# Mutating a minibinder against a winged helix-turn-helix regulator

The starting design was a 93-residue, three-helix minibinder that lay against its target, a winged helix-turn-helix transcriptional regulator from Actinomycetota, mainly through its first two helices and N-terminal loop. All structures and outcomes here were predicted rather than measured, and real binding may differ.

Target sequence: MADDPGPVFAALADPTRREVVRLLARTPGLTASALAGELPVSRQAIAKHLVLLRDAGLAEAEHAGRETRYRLTPEPLTGAMAWMAEAGGRWDTRLDRLRRRL

Starting binder sequence: MLPYSAKEKVYVKFIEMLLDFLDYAEKKAKDESDSVDFLFFAFRRMADKYEEKLSLVEKSEDLDEVIEKIDKLREEMIDEIWEEYRKEIEKLS

Structure prediction before any mutation:
């Protein structure tokens, strides 16, 4: 059931990279240049963020001539969500034991 | 370039919820010493709400309605989870 969620969480650890994901969530097909127009970082930094997202399986690129457009591939999050639910359940059990001792 | 399918839109909405949560958790980590406990408490509540909506996606023929419910949940979720957490911690004090 639980896939390793580490690559997904690592990809989402950077707040600028989270904003890149938000922009792609609203508008599939943005270029690195379009993303750089929306964020206070260089186009080169945006390109690096997009590579990291693609490597984590969260984004894909489509090449048309010299133009590259990006969209999210969000389906891998199912494993990360399942992992979070299991981790949360273990923590609730620990909190219940603490409450009983008080 | 292809727009998101109905199923993809649901997953995109859940990633937006996760991002809101991570932004909130990062802010709380700077302000609170017990942010790890809040993070796991919040993960469970978010995962429960996610699994409920995911079940509707698997059974439903009207994914636009499910998306609307997720949007409403997303708008209110962080404040609700914070209030639930605060009440649970006060019981331990």
């Amino acid at each position: 059931m639980a896939d390793d969620p580490g690559p997904v969480f690592a990809a989402l650890a950077d707040p600028t990279r989270r904003e890149v994901v938000r922009l792609l969530a609203r508008t599939p097909g943005l270029t690195a240049s379009a993303l750089a127009g929306e964020l206070p970082v260089s186009r080169q930094a945006i390109a690096k963020h997009l590579v990291l997202l693609r490597d984590a399986g969260l984004a894909e690129a489509e090449h048309a001539g010299r133009e590259t457009r990006y969209r999210l591939t969000p389906e891998p999050l199912t494993g990360a969500m399942a992992w979070m639910a299991e981790a949360g359940g273990r923590w609730d059990t620990r909190l219940d034991r603490l409450r009983r001792r008080l | 370039m292809l727009p998101y399918s109905a199923k993809e839109k649901v997953y995109v909405k859940f990633i937006e919820m996760l991002l809101d949560f991570l932004d909130y958790a990062e802010k709380k980590a700077k302000d609170e010493s017990d942010s790890v406990d809040f993070l796991f408490f919040a993960f469970r509540r978010m995962a429960d709400k996610y699994e409920e909506k995911l079940s509707l996606v698997e059974k439903s023929e009207d994914l636009d309605e499910v998306i609307e419910k997720i949007d409403k949940l997303r708008e209110e979720m962080i404040d609700e989870i914070w209030e639930e957490y605060r009440k649970e911690i006060e019981k331990l004090s």

In the binder's loop, Tyr4 hydrogen-bonded to the backbone of target Leu24 and Leu72. Helix 1 covered target Leu12, Val21 and Leu77 and formed salt bridges with Arg18, Arg22 and Arg71. Helix 2 followed the target helix bearing Met81, Met84 and Trp91. Below, mutated residues always belong to the binder, and the partners they touch to the target.

## Design 1: Asp23Glu and Phe43Gly

Asp23 formed salt bridges with target Arg18 and Arg22, and Phe43 rested on Met84. The two mutations were expected to leave affinity about intact, so the starting design stayed. The binder shifted, Glu23 kept only the Arg22 bridge, and Gly43 scarcely reached Met84, suggesting that neither original side chain was essential.

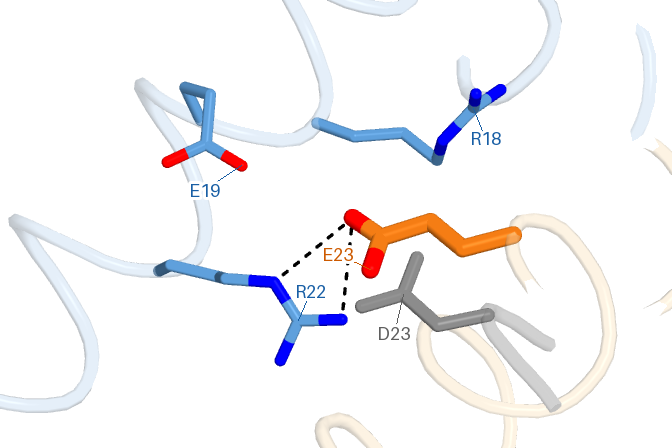
Asp23Glu, with the old side chain in gray, the new one in orange, and target Arg18, Glu19 and Arg22 in blue. Only one of the repeated predictions is pictured each time, with dashes for its possible hydrogen bonds; the discussion ignores those that don't recur across predictions.

## Design 2: Ile15Leu, Leu22Ile and Arg44His

Ile15 touched target Leu77, Leu22 touched Leu12 and Arg18, and Arg44 lay on Gly88 while pairing with Asp92. If tested, this design was predicted to come out ahead of the start, and all three mutations were carried forward.

Leu15 additionally reached Val21, Ile22 kept the same partners, and His44 stayed on Gly88 without the salt bridge. Better hydrophobic packing may have outweighed that loss, although no mutation was tried alone.

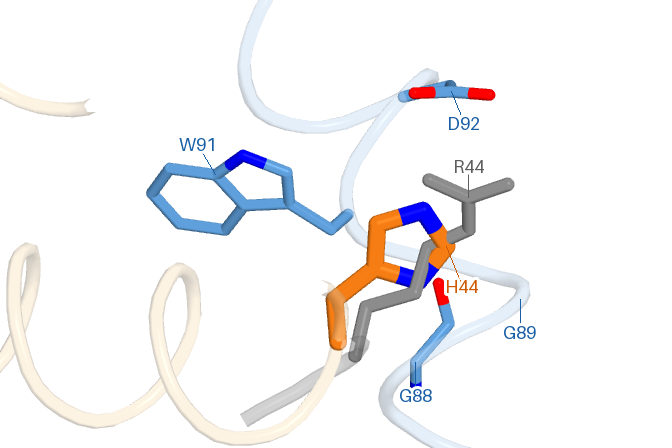
Arg44His beside target Gly88, Gly89, Trp91 and Asp92.

## Design 3: Phe40Ile and Phe43Gly

Phe40 sat against target Trp83, Ala87 and Trp91, and Phe43 against Phe9 and Met84. The modelled binder probably held on about as tightly as the best design so far, which was retained. Ile40 kept only Trp83 and Gly43 made little contact, but new contacts from binder Met1 may have compensated.

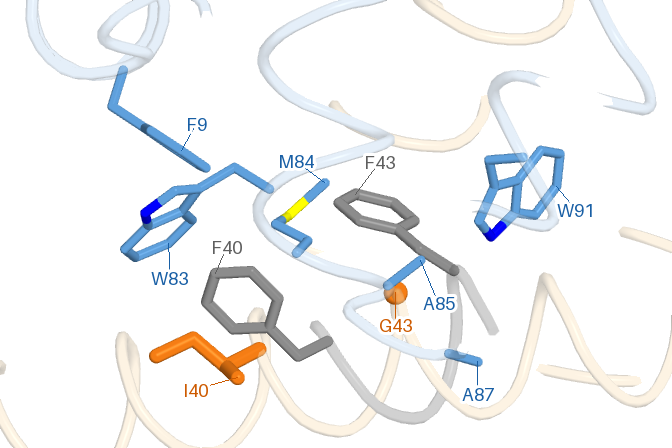
Phe40Ile and Phe43Gly near target Phe9, Trp83, Met84 and Trp91.

## Design 4: Glu8Ile, Leu15Gln and Phe40Pro

Glu8 paired with target Arg71, Leu15 touched Val21 and Leu77, and Phe40 met Trp83, Ala87 and Trp91. The variant was predicted to lose much affinity and was dropped. It could not be placed reliably on the target. A lost salt bridge, a polar group in a hydrophobic patch and a proline within a helix were all plausible causes.

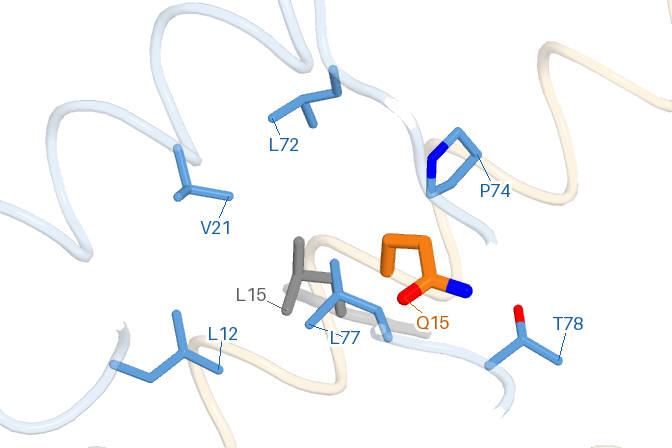
Leu15Gln with target Leu12, Val21, Leu72 and Leu77.

## Design 5: Tyr4Val, Phe40Tyr, Phe41Arg and Ser93Ala

Tyr4 bonded to the target backbone, both phenylalanines touched Trp91, and Ser93 grazed Leu102. These mutations were expected to lower affinity sharply and were discarded.

The binder shifted, with Val4 and Ala93 lacking stable partners, Tyr40 keeping only Trp91 and Arg41 brushing Asp92. Binder Met1 and Leu2 also lost contacts, suggesting that the loop had come loose.

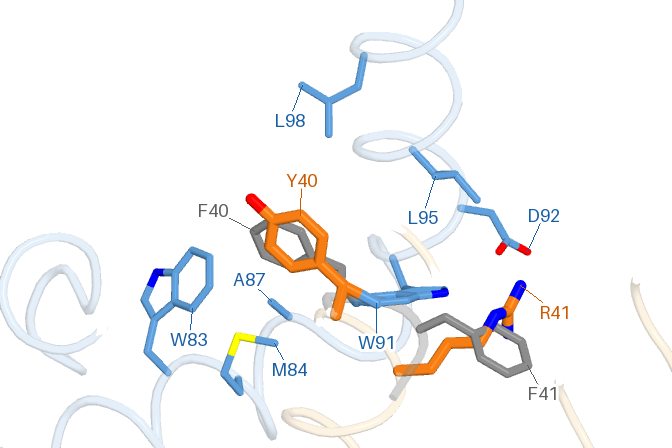
Phe40Tyr and Phe41Arg near target Trp83, Trp91 and Asp92.

## Design 6: Pro3Asp, Asp37Tyr and Phe43Tyr

Pro3 made a backbone hydrogen bond to target Arg71, Asp37 touched Trp91 and paired with Arg94, and Phe43 met Phe9 and Met84. In a test, this design would be expected to finish level with the best design so far, so it was not adopted.

Asp3 preserved the backbone bond, Tyr37 reached Leu95, Leu98, Arg99 and Leu102, and Tyr43 added Ala80 and Met81. The extra packing may merely have offset the lost salt bridge.

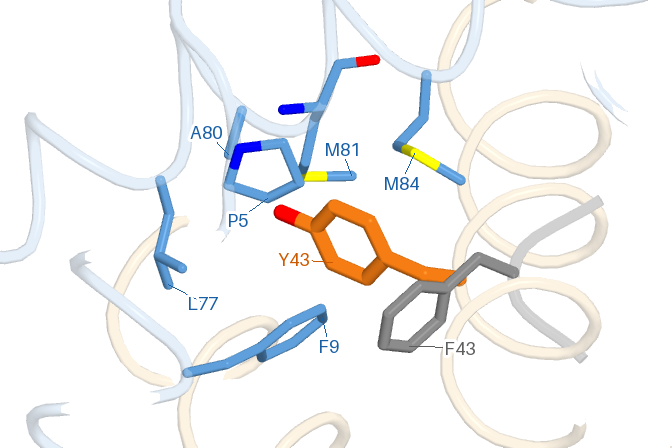
Phe43Tyr among target Phe9, Ala80, Met81 and Met84.

## Design 7: Met1Gln and Phe41Met

Met1 lay on target Pro28, Gly29 and Arg69, and Phe41 on Trp91. The pair probably left predicted binding just as tight, and neither was kept. Gln1 only skimmed those partners, while Met41 still touched Trp91, apparently an adequate nonpolar substitute for the ring.

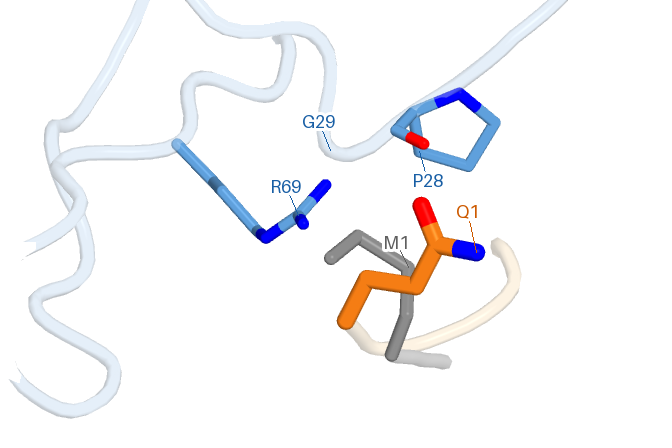
Met1Gln beside target Pro28, Gly29 and Arg69.

## Design 8: Tyr4Val, Leu15Tyr, Phe41Val and Phe43Leu

Tyr4 bonded to target Leu24 and Leu72, Leu15 touched Val21 and Leu77, Phe41 met Trp91, and Phe43 met Phe9 and Met84. The variant was computed to lose a great deal of affinity and was rejected. No dependable arrangement emerged, although removing Tyr4's hydrogen bonds or burying a hydroxyl at position 15 could have contributed.

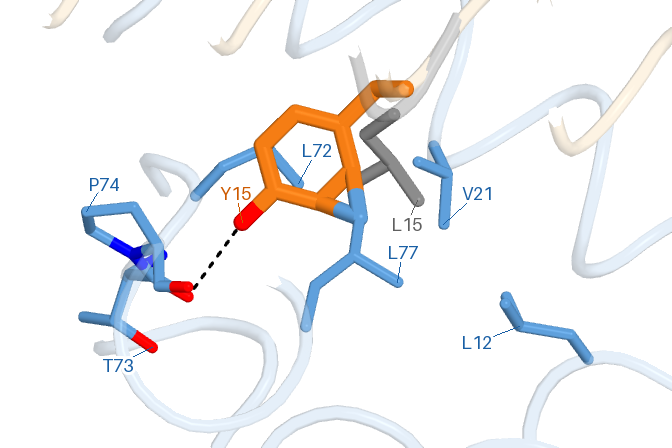
Leu15Tyr with target Leu12, Val21, Leu72 and Leu77.

## Design 9: Leu15Phe and Leu92Phe

Leu15 contacted target Val21 and Leu77, while Leu92, in helix 3, contacted Leu98 and Arg99. The mutations were expected to leave affinity much the same and were not retained. Phe15 additionally reached Leu12, Leu58 and Leu72, and Phe92 lay on Leu95 and Arg99. The patch around position 15 seemed to have room for a nonpolar ring, without clear benefit.

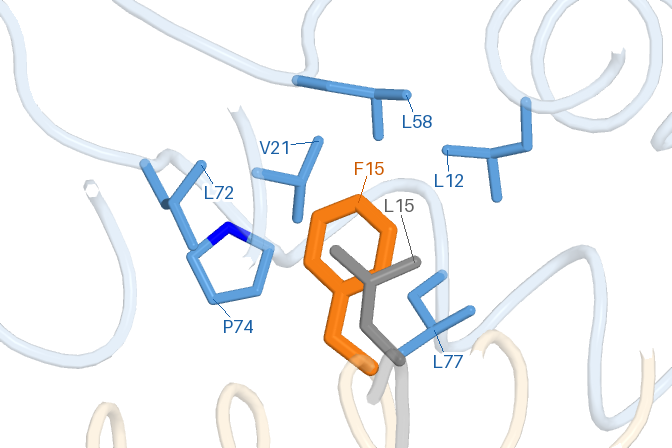
Leu15Phe among target Leu12, Val21, Leu58, Leu72 and Leu77.

## Design 10: Glu8Leu and Glu26Val

These glutamates, at opposite ends of helix 1, paired with target Arg71 and Arg18 respectively. If tested, the design was predicted to fall far behind the best design so far, and it was set aside. Its placement was uncertain, but nonpolar side chains cannot replace salt bridges, so both arginines had probably lost useful polar partners.

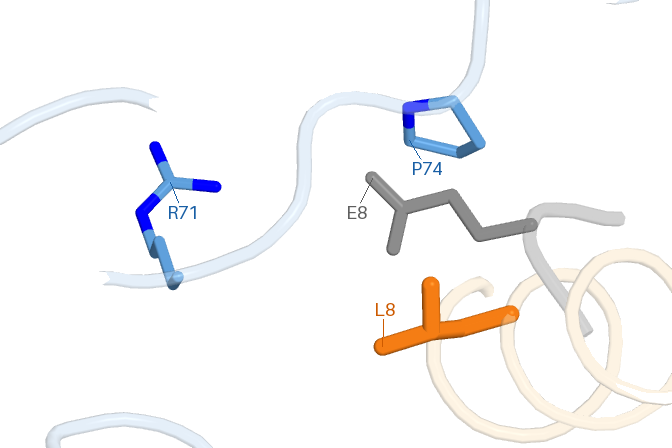
Glu8Leu with target Arg71 and Pro74.

## Design 11: Val12Ile, Phe43Gly, His44Arg and Arg45Lys

Val12 touched target Ala25 and Leu72, Phe43 touched Phe9 and Met84, His44 lay on Gly88, and Arg45 had no lasting partner. Modelled binding probably stayed about as tight, and nothing was carried forward. Ile12 added Pro74, Gly43 made little contact and Lys45 remained free. Arg44 did not recover its Asp92 bridge, which may explain why restoring it offered no evident advantage.

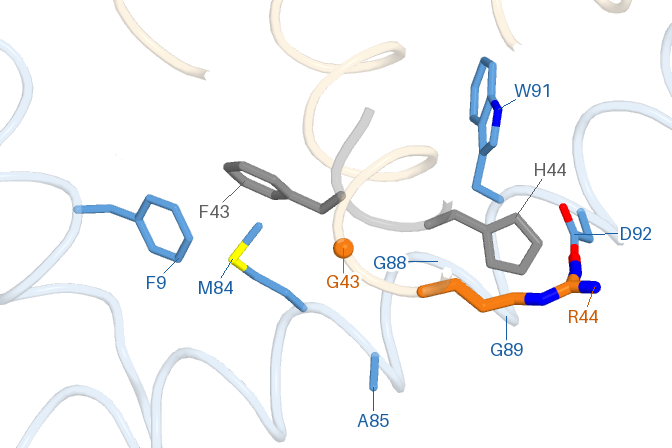
His44Arg and Phe43Gly near target Phe9, Met84, Gly88 and Asp92.

## Design 12: Met1Leu, Phe40Tyr and Leu92Phe

Met1 touched target Pro28, Gly29 and Arg69; Phe40 touched Trp83, Ala87 and Trp91; and Leu92 touched Leu98 and Arg99. The variant was predicted to keep roughly the affinity of the best design so far, without replacing it. Leu1 made only glancing contacts, Tyr40 kept Trp83, and Phe92 met Leu95, Arg99 and Leu102. These sites appeared tolerant of conservative changes.

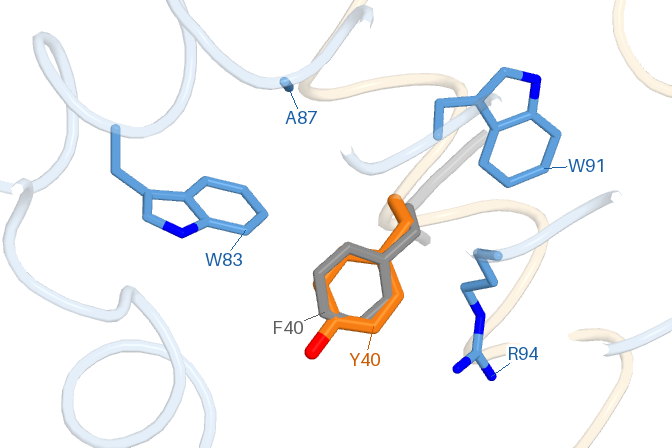
Phe40Tyr beside target Trp83, Ala87, Trp91 and Arg94.

## Design 13: Met1Tyr and Arg74Gln

Met1 rested on target Pro28, Gly29 and Arg69, whereas Arg74, in helix 3, had no consistent contact. The mutations were expected to leave affinity essentially unchanged and were not kept. Tyr1 touched only Gly29 and Gln74 found no partner, suggesting that little depended on either side chain.

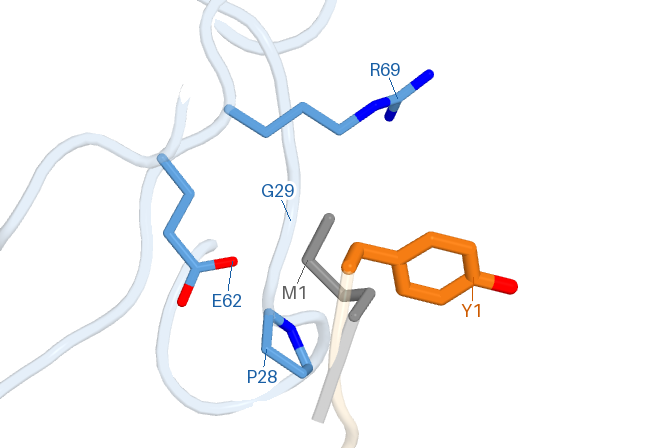
Met1Tyr near target Pro28, Gly29, Glu62 and Arg69.

## Design 14: Met1Gln, Leu2Ile, Leu19Tyr and Leu92Tyr

Leu19 nestled among target Leu12, Arg18, Val21 and Arg22. Met1 touched the Pro28 loop, Leu2 made a backbone bond to Arg71, and Leu92 met Leu98 and Arg99. In a test, this design would be expected to trail the best design so far badly, so it was dropped.

No trustworthy complex was obtained. Crowding by Tyr19 was a reasonable suspect, since positions 1 and 92 had tolerated changes, but it was not isolated.

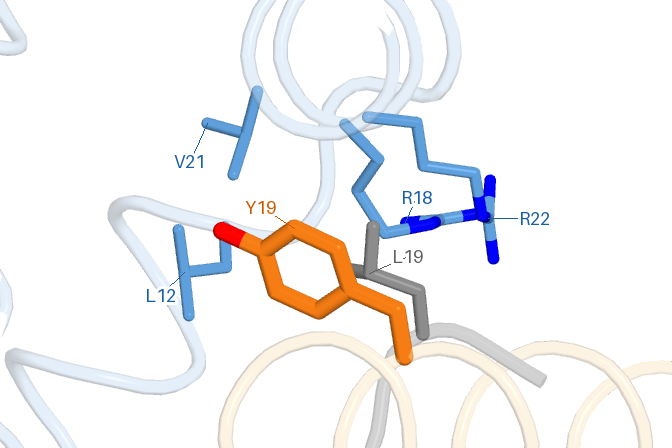
Leu19Tyr with target Leu12, Arg18, Val21 and Arg22.

## Design 15: Tyr11Arg and Phe43Gly

Tyr11, in helix 1, lay against target Pro74 and Met81, and Phe43 against Phe9 and Met84. By prediction, the pair probably made binding much tighter, and this became the best design so far.

Arg11 kept Pro74, formed a salt bridge with Glu75 and hydrogen-bonded to Thr78, while Gly43 hardly touched the target. Phe43Gly had appeared in three designs without a gain, so the arginine's complementary charge was the likelier cause, although the two may have cooperated.

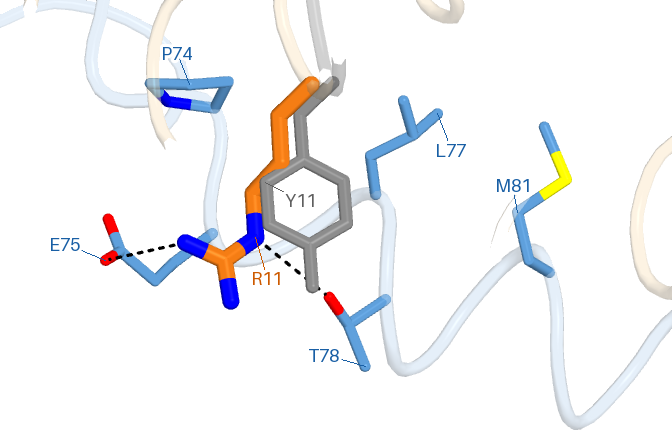
Tyr11Arg beside target Pro74, Glu75, Thr78 and Met81.

## Design 16: Leu39Phe, Met46Gly and Leu92Met

Leu39 grazed target Met84, Met46 pressed against Met81, and Leu92 now had no stable partner. The variant was predicted to lose much affinity and was discarded. Phe39 gained Phe9 and Met92 gained Leu95, Leu98 and Arg99, but Gly46 lost Met81. Glycine may have left a cavity and loosened helix 2, whose Phe40 and Tyr50 also lost contacts.

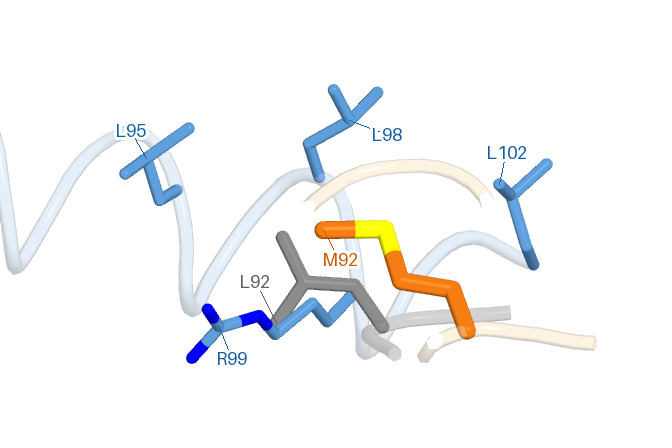
Leu92Met near target Leu95, Leu98 and Arg99, with the old binder overlaid on the new pose.

## Design 17: Ile22Trp, Gly43Ile and Tyr50His

Ile22 touched target Leu12 and Arg18, Gly43 skimmed Met84 and Ala85, and Tyr50 met Leu77 and Met81 while hydrogen-bonding to Thr78. The mutations were expected to lower affinity and were not adopted. Trp22 and Ile43 both gained packing, including on Phe9, but His50 lost Leu77 and the hydrogen bonds, which may have mattered more.

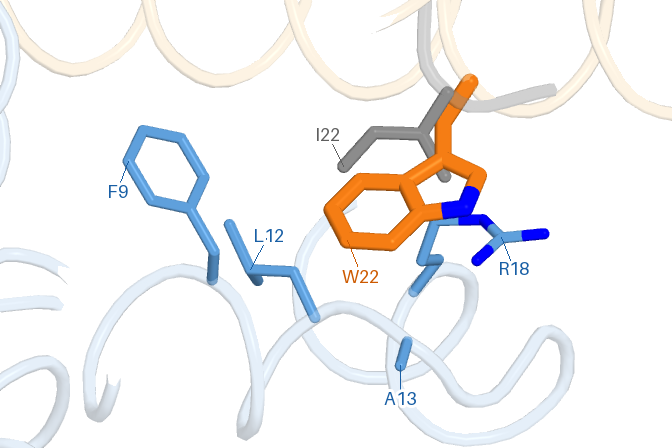
Ile22Trp among target Phe9, Leu12, Ala13 and Arg18.

## Design 18: Tyr4Gln, Val12Phe and Phe40Glu

Tyr4 bonded to the target backbone, Val12 touched Ala25, Leu72 and Pro74, and Phe40 touched Trp83 and Ala87. If tested, this design was predicted to finish far behind the best design so far, which stood.

Phe12 exchanged Pro74 for Leu77 and Glu40 paired with Arg94, but Gln4 made no lasting contact and binder Met1 lost partners. As in design 5, the loop seemed to have lost its anchor.

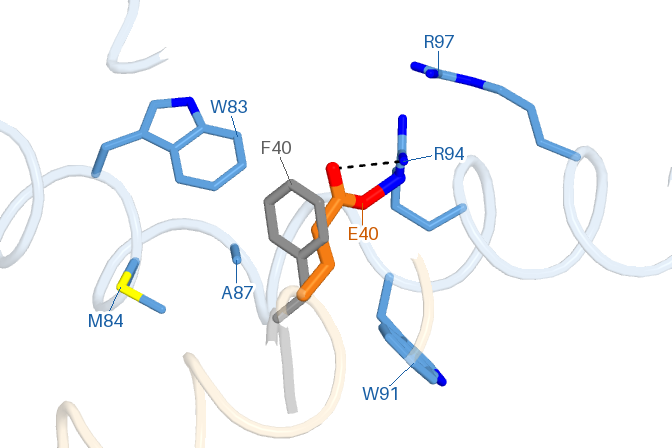
Phe40Glu beside target Trp83, Ala87, Trp91 and Arg94.

## Design 19: Leu2Pro, Glu8Gln, Phe40Ile and Ile89Val

Leu2 brushed target Pro28 and Arg71, Glu8 paired with Arg71 but lay near the like-charged Glu75, Phe40 touched Trp83 and Ala87, and Ile89 had no regular partner. The modelled binder probably bound more tightly, and all four mutations were kept.

Pro2 made a backbone bond to Arg71, Gln8 hydrogen-bonded to both Arg71 and Glu75, Ile40 added Trp91, and Val89 remained free. A neutral amide may have relieved repulsion while proline stiffened the loop, but their contributions could not be separated.

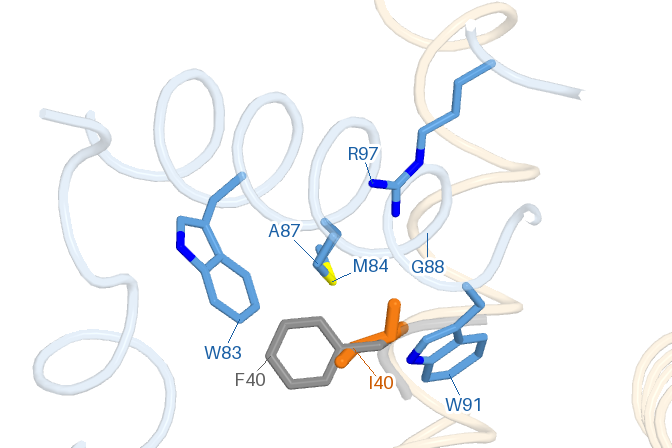
Phe40Ile among target Trp83, Ala87 and Trp91.

## What the predictions favor

Design 19 was the best overall, with predicted binding far better than at the start. It carried Leu2Pro, Glu8Gln, Tyr11Arg, Ile15Leu, Leu22Ile, Phe40Ile, Phe43Gly, Arg44His and Ile89Val.

Final binder sequence: MPPYSAKQKVRVKFLEMLLDFIDYAEKKAKDESDSVDFLIFAGHRMADKYEEKLSLVEKSEDLDEVIEKIDKLREEMIDEIWEEYRKEVEKLS

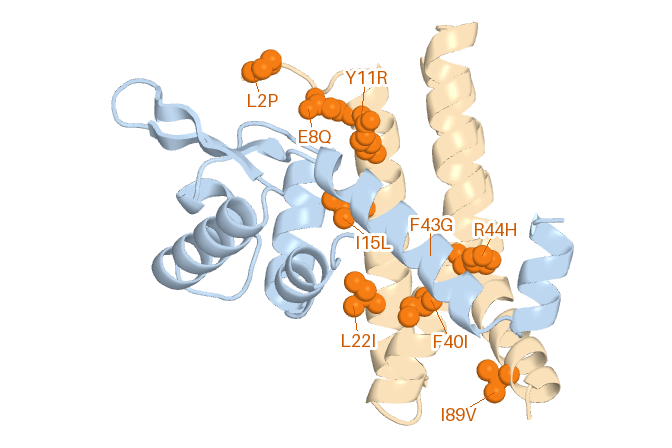
The final complex, with the target in pale blue, the binder in pale orange and side chains that differ from the start as orange spheres.

Because mutations came in groups, preferences at single positions remain inferences. In the binder's loop, the predictions favor Tyr4 bonded to the backbone of target Leu24 and Leu72. In helix 1, they favor moderately sized hydrophobic residues at 12, 15, 19 and 22, although phenylalanine also fitted at 15. Around these, they favor polar partners: glutamine at 8 between target Arg71 and Glu75, arginine at 11 near target Glu75 and Thr78, and acids at 20, 23 and 26 facing target Arg18 and Arg22.

In helix 2, they favor a hydrophobic residue at 40 against target Trp83, Met46 on target Met81, and Tyr50 bonded to target Thr78, whereas position 43 needed no side chain. Changes to avoid include replacing Tyr4, making position 8 nonpolar, putting polar groups at 15 or extra bulk at 19, and stripping the side chain from 46. Added packing from binder positions 37, 43 or 92 never accompanied a predicted gain.